# Mutating a nanobody against methylmalonyl-CoA epimerase

The target was methylmalonyl-CoA epimerase from Virgibacillus.

Target sequence: MQNLAHIAIAVKSIEKALPFYTDLLGIPLKYTEIIPSEAIKAAFLQLGEVSIELMEPINATSTIQRFIDKRGEGIHHIAFEVAKLEKQLTKLSEAGVRLVDKQPRPGASGSQVAFIHPSAANGVLLELCQHNHTTGN

Starting nanobody, numbered sequentially along the chain: QVQLQESGGGLVQAGGSLRLSCAASGSISSFNQVGWYRQAPGKQRELVAVINKAGIYYADSVKGRFTISRDNAKNTVYLQMDSLRPEDTAVYYCNAITYKSGVGQYWGQGTQVTVSS

Predicted complex (target, then binder):
């Protein structure tokens, strides 16, 4: 079972980007978070059941800084929520899909994430993420 | 420095109503966004309702049942919760956001709402 989780956008400054979404489009900010493993600050905007994630690089080590330097601001990746991330990765690996991350790693808000190489998805960088670490019981 | 204090939580039967209040120690008109979030046991904190310059936003799960309002003179934000359901059971948090100085967020301590079936 999978849902669209977020669309991630590389921006130079969250502070400068936010008013367009919140004040003009009426898409409210949920929260911000620093994600040290990716060297970014992220802002999560609520668009129905989906988030728009604005990603601002903290420093030059961020892959998001490199993305902006090369391509400018814009859509970086699309993320799907999955219930069983490790099982999904195994299925993809057995099908010969090239993975950027062969194992889950920490993401935002206590999530586990893994990226699929864009060669499998028509040049789109895809993220799989799992937020619910409790099985509901 | 801003402090937020929620009140009005409690135990209510399904179908009932509660009104939450959030008093701010500073001017709420100075914030870009104010509103309410909730967190049920074992779940992520979720946005319930907010007010910003574009107007009012409600989560789909509460639209038509909850009403957010504010009184700038009293520096207070309200959440009227009608037609309550057991799945509305959560700790409710008041939140205020400013976009200045790297996007500041302020949270209250939370107030428990329990809806019995």
């Amino acid at each position: 079972m999978q849902n669209l989780a977020h669309i991630a956008i590389a921006v130079k400054s969250i502070e400068k980007a936010l008013p367009f979404y919140t004040d003009l489009l009426g898409i409210p900010l949920k929260y911000t978070e620093i994600i040290p493993s990716e060297a970014i600050k992220a802002a999560f905007l609520q668009l129905g059941e989906v988030s728009i994630e604005l990603m601002e690089p903290i420093n030059a080590t961020s892959t998001i800084q490199r993305f902006i330097d090369k391509r400018g601001e814009g859509i970086h990746h699309i993320a799907f929520e999955v219930a069983k991330l490790e099982k999904q990765l195994t299925k993809l690996s057995e099908a010969g899909v090239r993975l950027v991350d062969k194992q889950p790693r920490p993401g935002a808000s206590g999530s586990q994430v893994a990226f699929i190489h864009p060669s499998a998805a028509n040049g789109v960088l895809l993220e799989l993420c799992q937020h619910n670490h409790t099985t509901g019981n | 420095q801003v402090q937020l204090q929620e009140s009005g939580g409690g135990l209510v039967q399904a179908g009932g109503s509660l009104r939450l209040s959030c008093a701010a120690s500073g001017s709420i008109s100075s914030f870009n966004q104010v509103g309410w979030y909730r967190q049920a046991p074992g779940k992520q904190r979720e946005l319930v309702a907010v007010i910003n310059k574009a107007g009012i936003y409600y989560a789909d799960s509460v639209k038509g049942r909850f009403t957010i309002s504010r009184d700038n003179a009293k520096n207070t934000v309200y959440l009227q919760m009608d037609s309550l359901r057991p799945e509305d059971t959560a700790v409710y948090y008041c939140n205020a956001i400013t976009y200045k100085s790297g996007v500041g967020q302020y949270w209250g301590q939370g107030t428990q709402v329990t809806v019995s079936s």

All structures here were modeled, so every effect on binding is a prediction, not a measurement.

Round 1. With lysine in place of Tyr99 and tyrosine in place of Lys100, the nanobody was predicted to bind worse. Tyr99, in the CDR3 loop, had rested on the target's helical Leu18, Pro19 and Thr22. Tyr100 took over that patch, while Lys99 found no steady partner. The pose shifted and binder Gly102 lost its backbone hydrogen bonds, a possible cost of moving the ring.

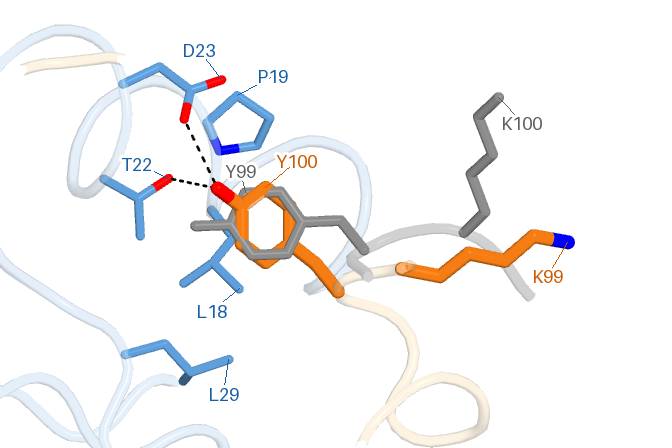
Lysine at 99 and tyrosine at 100 near target Leu18, Pro19 and Thr22, with the old binder laid onto the new pose (old side chains gray, new ones orange, target residues blue). The close-ups each come from a single predicted structure, whose polar contacts are dashed; the text counts only contacts that most of the models share.

Round 2. Glycine in place of Lys100 and isoleucine in place of Val103 were together predicted to be neutral. The backbones of Gly100 and its neighbor Ser101 gained hydrogen bonds to target Glu15, and the larger Ile103 extended its packing to target Ile14 and Glu15. Binder Gly102 lost its bond to target Lys41, perhaps offsetting those gains. The baseline was unchanged.

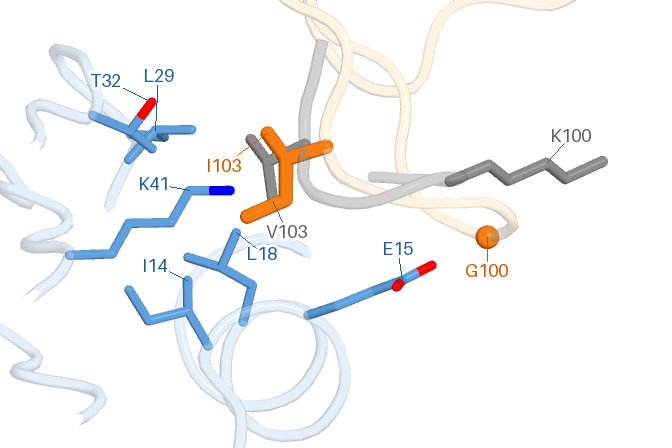
Glycine at 100 and isoleucine at 103, with target Ile14, Glu15, Leu18 and Lys41.

Round 3. Valine in place of Tyr99, with arginine in place of Gly102, gave a poorer predicted binder. The short valine still reached target Leu18 and Pro19 but gave up Thr22. Arg102 only grazed target Glu15 despite their opposite charges, and the glycine's backbone bonds to target Glu15 and Lys41 disappeared. Either loss could have mattered.

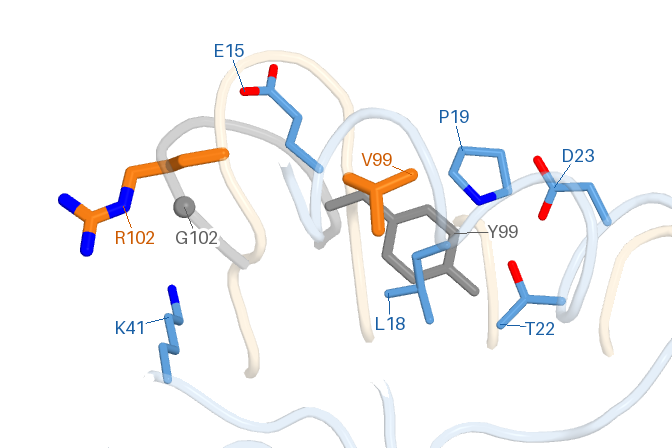
Valine at 99 and arginine at 102, with target Glu15, Leu18, Pro19 and Thr22.

Round 4. Tryptophan in place of both Tyr57 and Gln105 was favored by the calculation. In CDR2, Trp57 covered target Pro28 and Gln46 as tyrosine had. In CDR3, Gln105 had bonded to the backbone of target Lys30 and touched Tyr31, whereas Trp105 lay across Leu29, Tyr31 and Thr32 and hydrogen-bonded to Thr32. A broad ring with its own hydrogen-bond donor plausibly suited this strand, though neither mutation was tested alone. The pair entered the baseline.

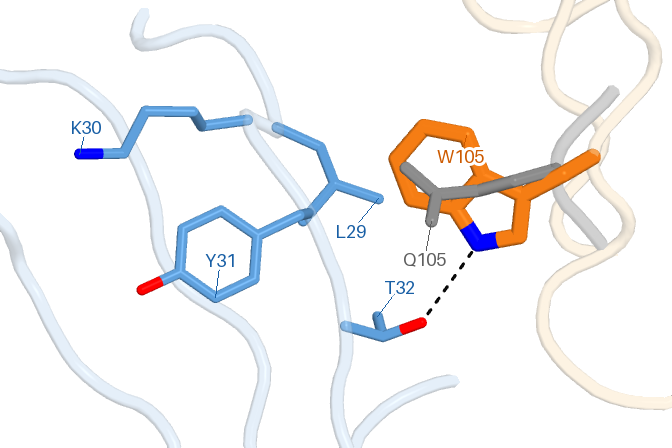
Tryptophan in place of Gln105, beside target Leu29, Lys30, Tyr31 and Thr32.

Round 5. A variant with leucine in place of both Ala54 and Val103 was predicted to bind far worse. Both original residues had only brushed the target in the new baseline. Leu54 now pressed on target residues Asp23 through Gly26, and Leu103 on Leu18 and Leu29. Binder Trp105 lost its hydrogen bond to target Thr32, so the added bulk may have disturbed the fit, but the contacts did not explain so large a drop.

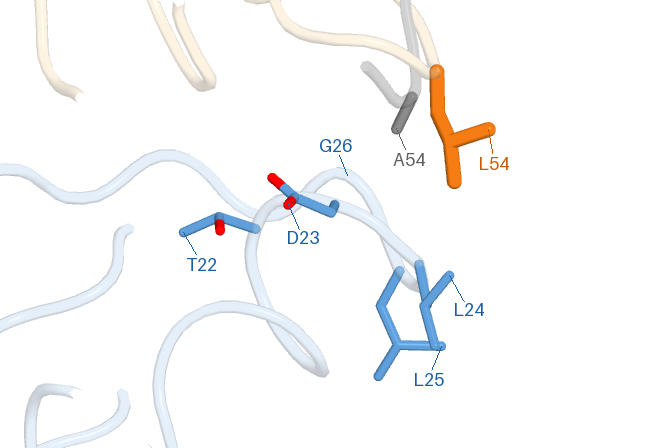
Leucine in place of Ala54, beside target Asp23, Leu24, Leu25 and Gly26.

Round 6. Methionine in place of Gln33 and threonine in place of Ser101 were predicted to be strongly deleterious. Gln33, in CDR1, had sat against target Pro28 and hydrogen-bonded to the backbone of Leu29, while Ser101's backbone had bonded to target Glu15. Methionine lacks glutamine's polar amide, which may have mattered, but the variant could not be placed reliably enough to tell.

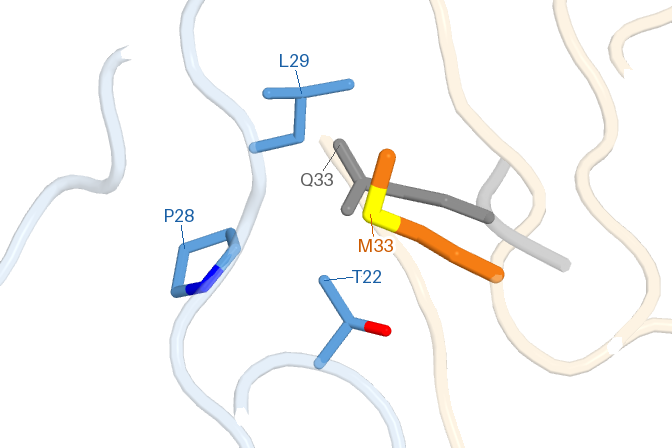
Methionine in place of Gln33, with target Thr22, Pro28 and Leu29.

Round 7. Phenylalanine in place of Tyr99 and aspartate in place of Ser101 produced a better predicted binder. Phe99 gave up the hydrogen bond to target Thr22 but still covered Leu18, Pro19 and Thr22, suggesting that this largely nonpolar patch needed the ring more than the hydroxyl. Asp101 kept the backbone bond to target Glu15. Elsewhere, binder Asn52 gained packing and a hydrogen bond at target Gly26. Both mutations joined the baseline, their separate contributions unknown.

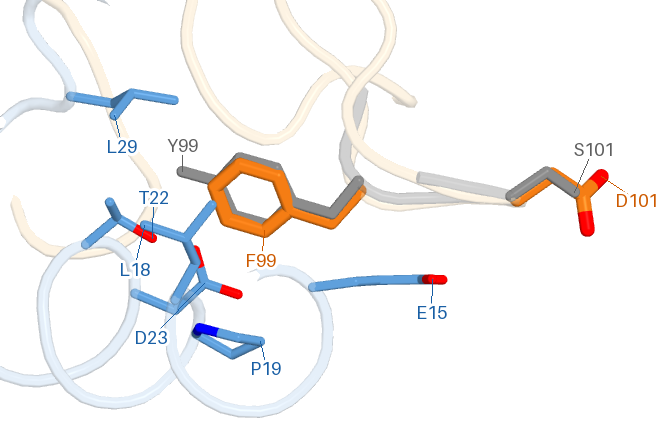
Phenylalanine at 99 and aspartate at 101, with target Glu15, Leu18, Pro19 and Thr22.

Round 8. The calculation disfavored glycine in place of Ala54 combined with glutamine in place of Trp105. Gly54 made backbone hydrogen bonds with target Thr22 and Asp23, but binder Asn52 let go of target Gly26. Gln105 recovered its bond to the target's Lys30 backbone while surrendering the tryptophan's contacts with Leu29 and Thr32. This was consistent with a useful role for Trp105, though the glycine could have shared the blame.

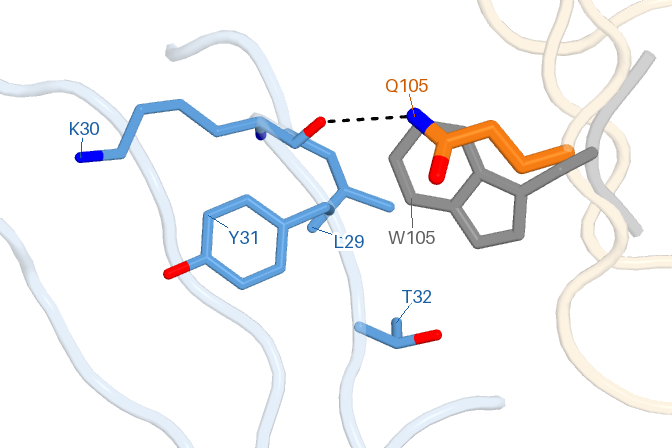
Glutamine in place of Trp105, beside target Leu29, Lys30, Tyr31 and Thr32.

Round 9. With histidine in place of Asn52 and aspartate in place of Gly102, the design was predicted to bind much worse. His52 reproduced asparagine's hydrogen bonds to the target backbone at Thr22 and Gly26. Asp102 kept the backbone bond to target Glu15 and formed a salt bridge with Lys41, but it also brought a negative charge close to Glu15. Repulsion, or the loss of glycine's flexibility, may have outweighed the bridge.

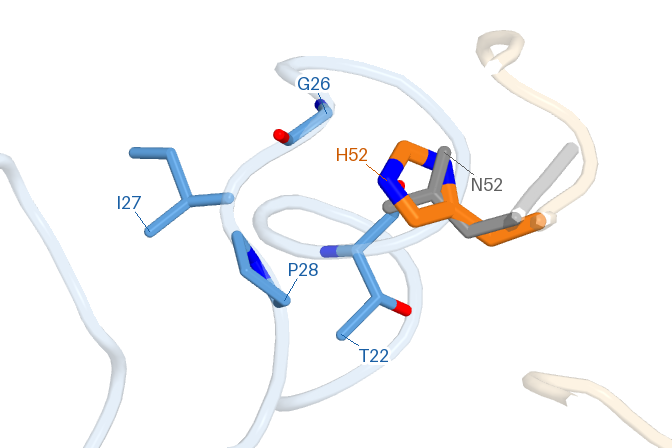
Histidine in place of Asn52, with target Thr22, Gly26, Ile27 and Pro28.

Round 10. Arginine in place of Asn32 and threonine in place of Ala54 made a far poorer predicted binder. In CDR1, Arg32 replaced a hydrogen bond to target Asp23 with a salt bridge. Thr54 bonded to the Asp23 backbone and leaned on target Gly26, while binder Gln33 lost its packing against target Leu29. These mostly attractive changes left the result unexplained, although crowding at position 54 was a possibility.

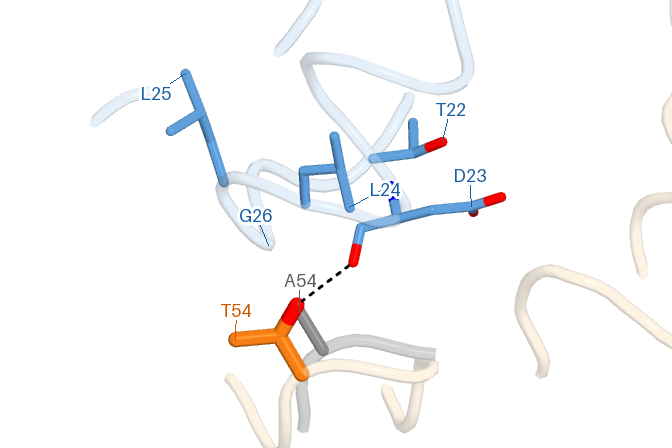
Threonine in place of Ala54, beside target Thr22, Asp23 and Gly26.

Round 11. Isoleucine in place of Gln33, together with phenylalanine in place of Lys53, was heavily disfavored by the calculation. No trustworthy pose emerged, so only the old contacts offered clues. Isoleucine could not supply Gln33's side-chain hydrogen bond to the backbone of target Leu29, and phenylalanine removed a positive charge that had lain against target Asp23.

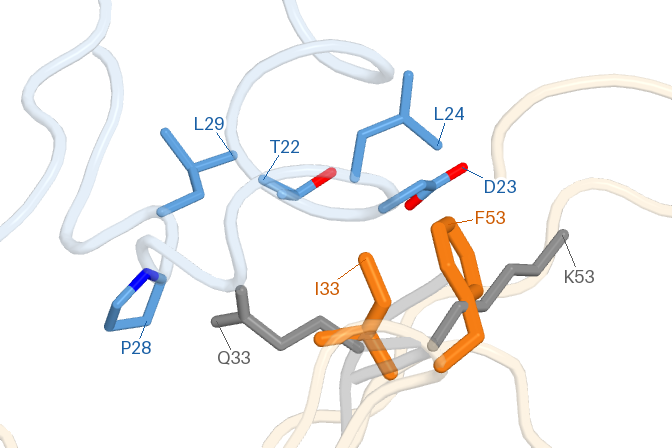
Isoleucine at 33 and phenylalanine at 53 near target Asp23, Pro28 and Leu29, with the variant laid onto the earlier design's pose.

Round 12. Glutamine in place of Trp57 and tryptophan in place of Phe99 were predicted to be highly deleterious. Gln57 kept contact with target Pro28 and bonded to the Gly26 backbone, but left Gln46, and binder Asn52 lost its own hold on Gly26. Trp99 covered the same helical patch and also reached target Leu29, while binder Asp101 now sat close to the like-charged target Glu15. The bigger ring may have nudged the loop, or the lost ring at 57 may have been the costlier change.

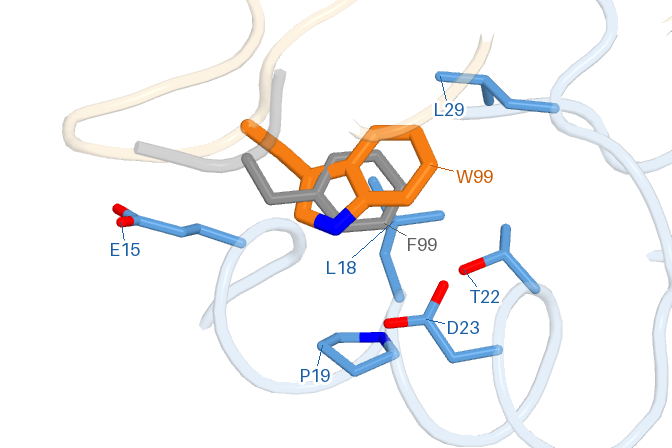
Tryptophan in place of Phe99, with target Leu18, Pro19, Thr22 and Leu29.

Round 13. Given tyrosine in place of Asn52 and leucine in place of Phe99, the nanobody was predicted to bind far worse. Tyr52 kept the bond to target Gly26 but lost the one to Thr22, and it settled on target Pro28, which binder Gln33 no longer touched. Leu99 held only target Leu18, suggesting that a nonpolar side chain without a flat ring covered too little of the helix.

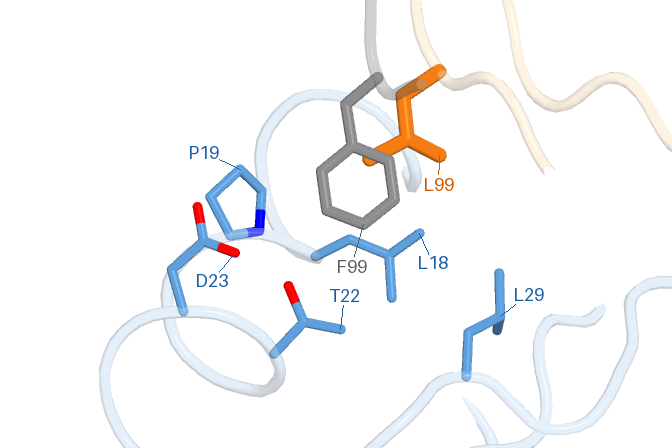
Leucine in place of Phe99, with target Leu18, Pro19 and Thr22.

Round 14. Aspartate in place of Ala54 and valine in place of Phe99 yielded a much poorer predicted binder. Its position on the target was too uncertain for contacts to be read. Aspartate would have put a negative charge near target Asp23, and valine had already covered less of the helix than a ring in round 3.

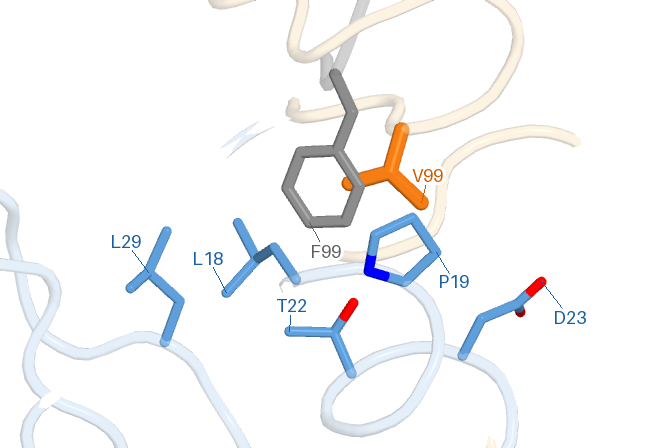
Valine in place of Phe99, with target Leu18, Pro19 and Thr22.

Round 15. The calculation strongly disfavored glycine in place of Val50 paired with asparagine in place of Gly102. Without a side chain, this CDR2 position lost its contact with target Pro28, and binder Asn52 again came away from target Gly26. Asn102 only skimmed target Glu15 and Lys41, dropping the backbone bond to Glu15. The design had probably loosened at two separate sites.

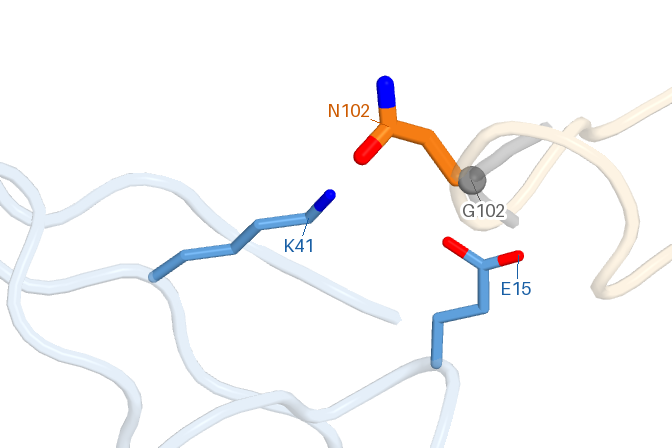
Asparagine in place of Gly102, with target Glu15 and Lys41.

The best design was the baseline from round 7, carrying Trp57, Phe99, Asp101 and Trp105. It was predicted to bind far better than the starting nanobody, with moderate confidence in the modeled interface.

Final sequence: QVQLQESGGGLVQAGGSLRLSCAASGSISSFNQVGWYRQAPGKQRELVAVINKAGIWYADSVKGRFTISRDNAKNTVYLQMDSLRPEDTAVYYCNAITFKDGVGWYWGQGTQVTVSS

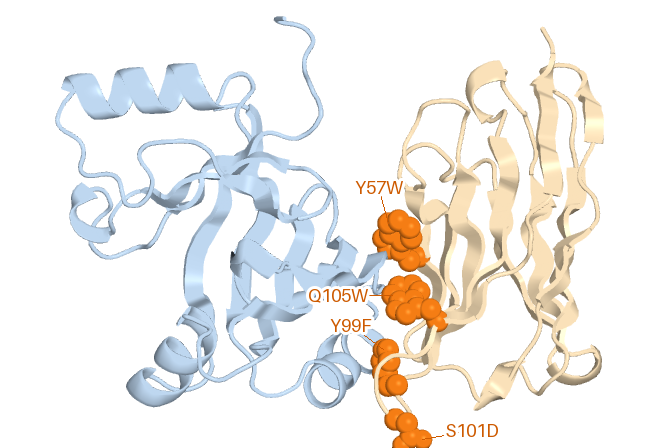
The final complex, with the target pale blue, the binder pale orange and side chains that differ from the start as orange spheres.

Because mutations came in pairs, the preferences at single positions remain inferences. The predictions favored aromatic rings at three sites: phenylalanine at 99 over the target's Leu18, Pro19 and Thr22, tryptophan at 105 across Leu29, Tyr31 and Thr32, and tryptophan at 57 against Pro28 and Gln46. Binder Leu47, Val50 and Ile97 supplied further nonpolar packing around target Pro28 and Leu29.

Between those sites, the calculations favored keeping the amides of binder Gln33 and Asn52, which bonded to the target backbone, along with Asn32 and Lys53 beside target Asp23. Near target Glu15, they favored aspartate at 101 and glycine at 102, both bonding through their backbones.

The changes to avoid, on these predictions, were replacing Ala54 or Gly102, putting nonpolar residues at 33, and using lysine, valine, leucine or tryptophan at 99. Extra contacts alone were a poor guide, as both variants that gained a salt bridge were predicted to bind far worse.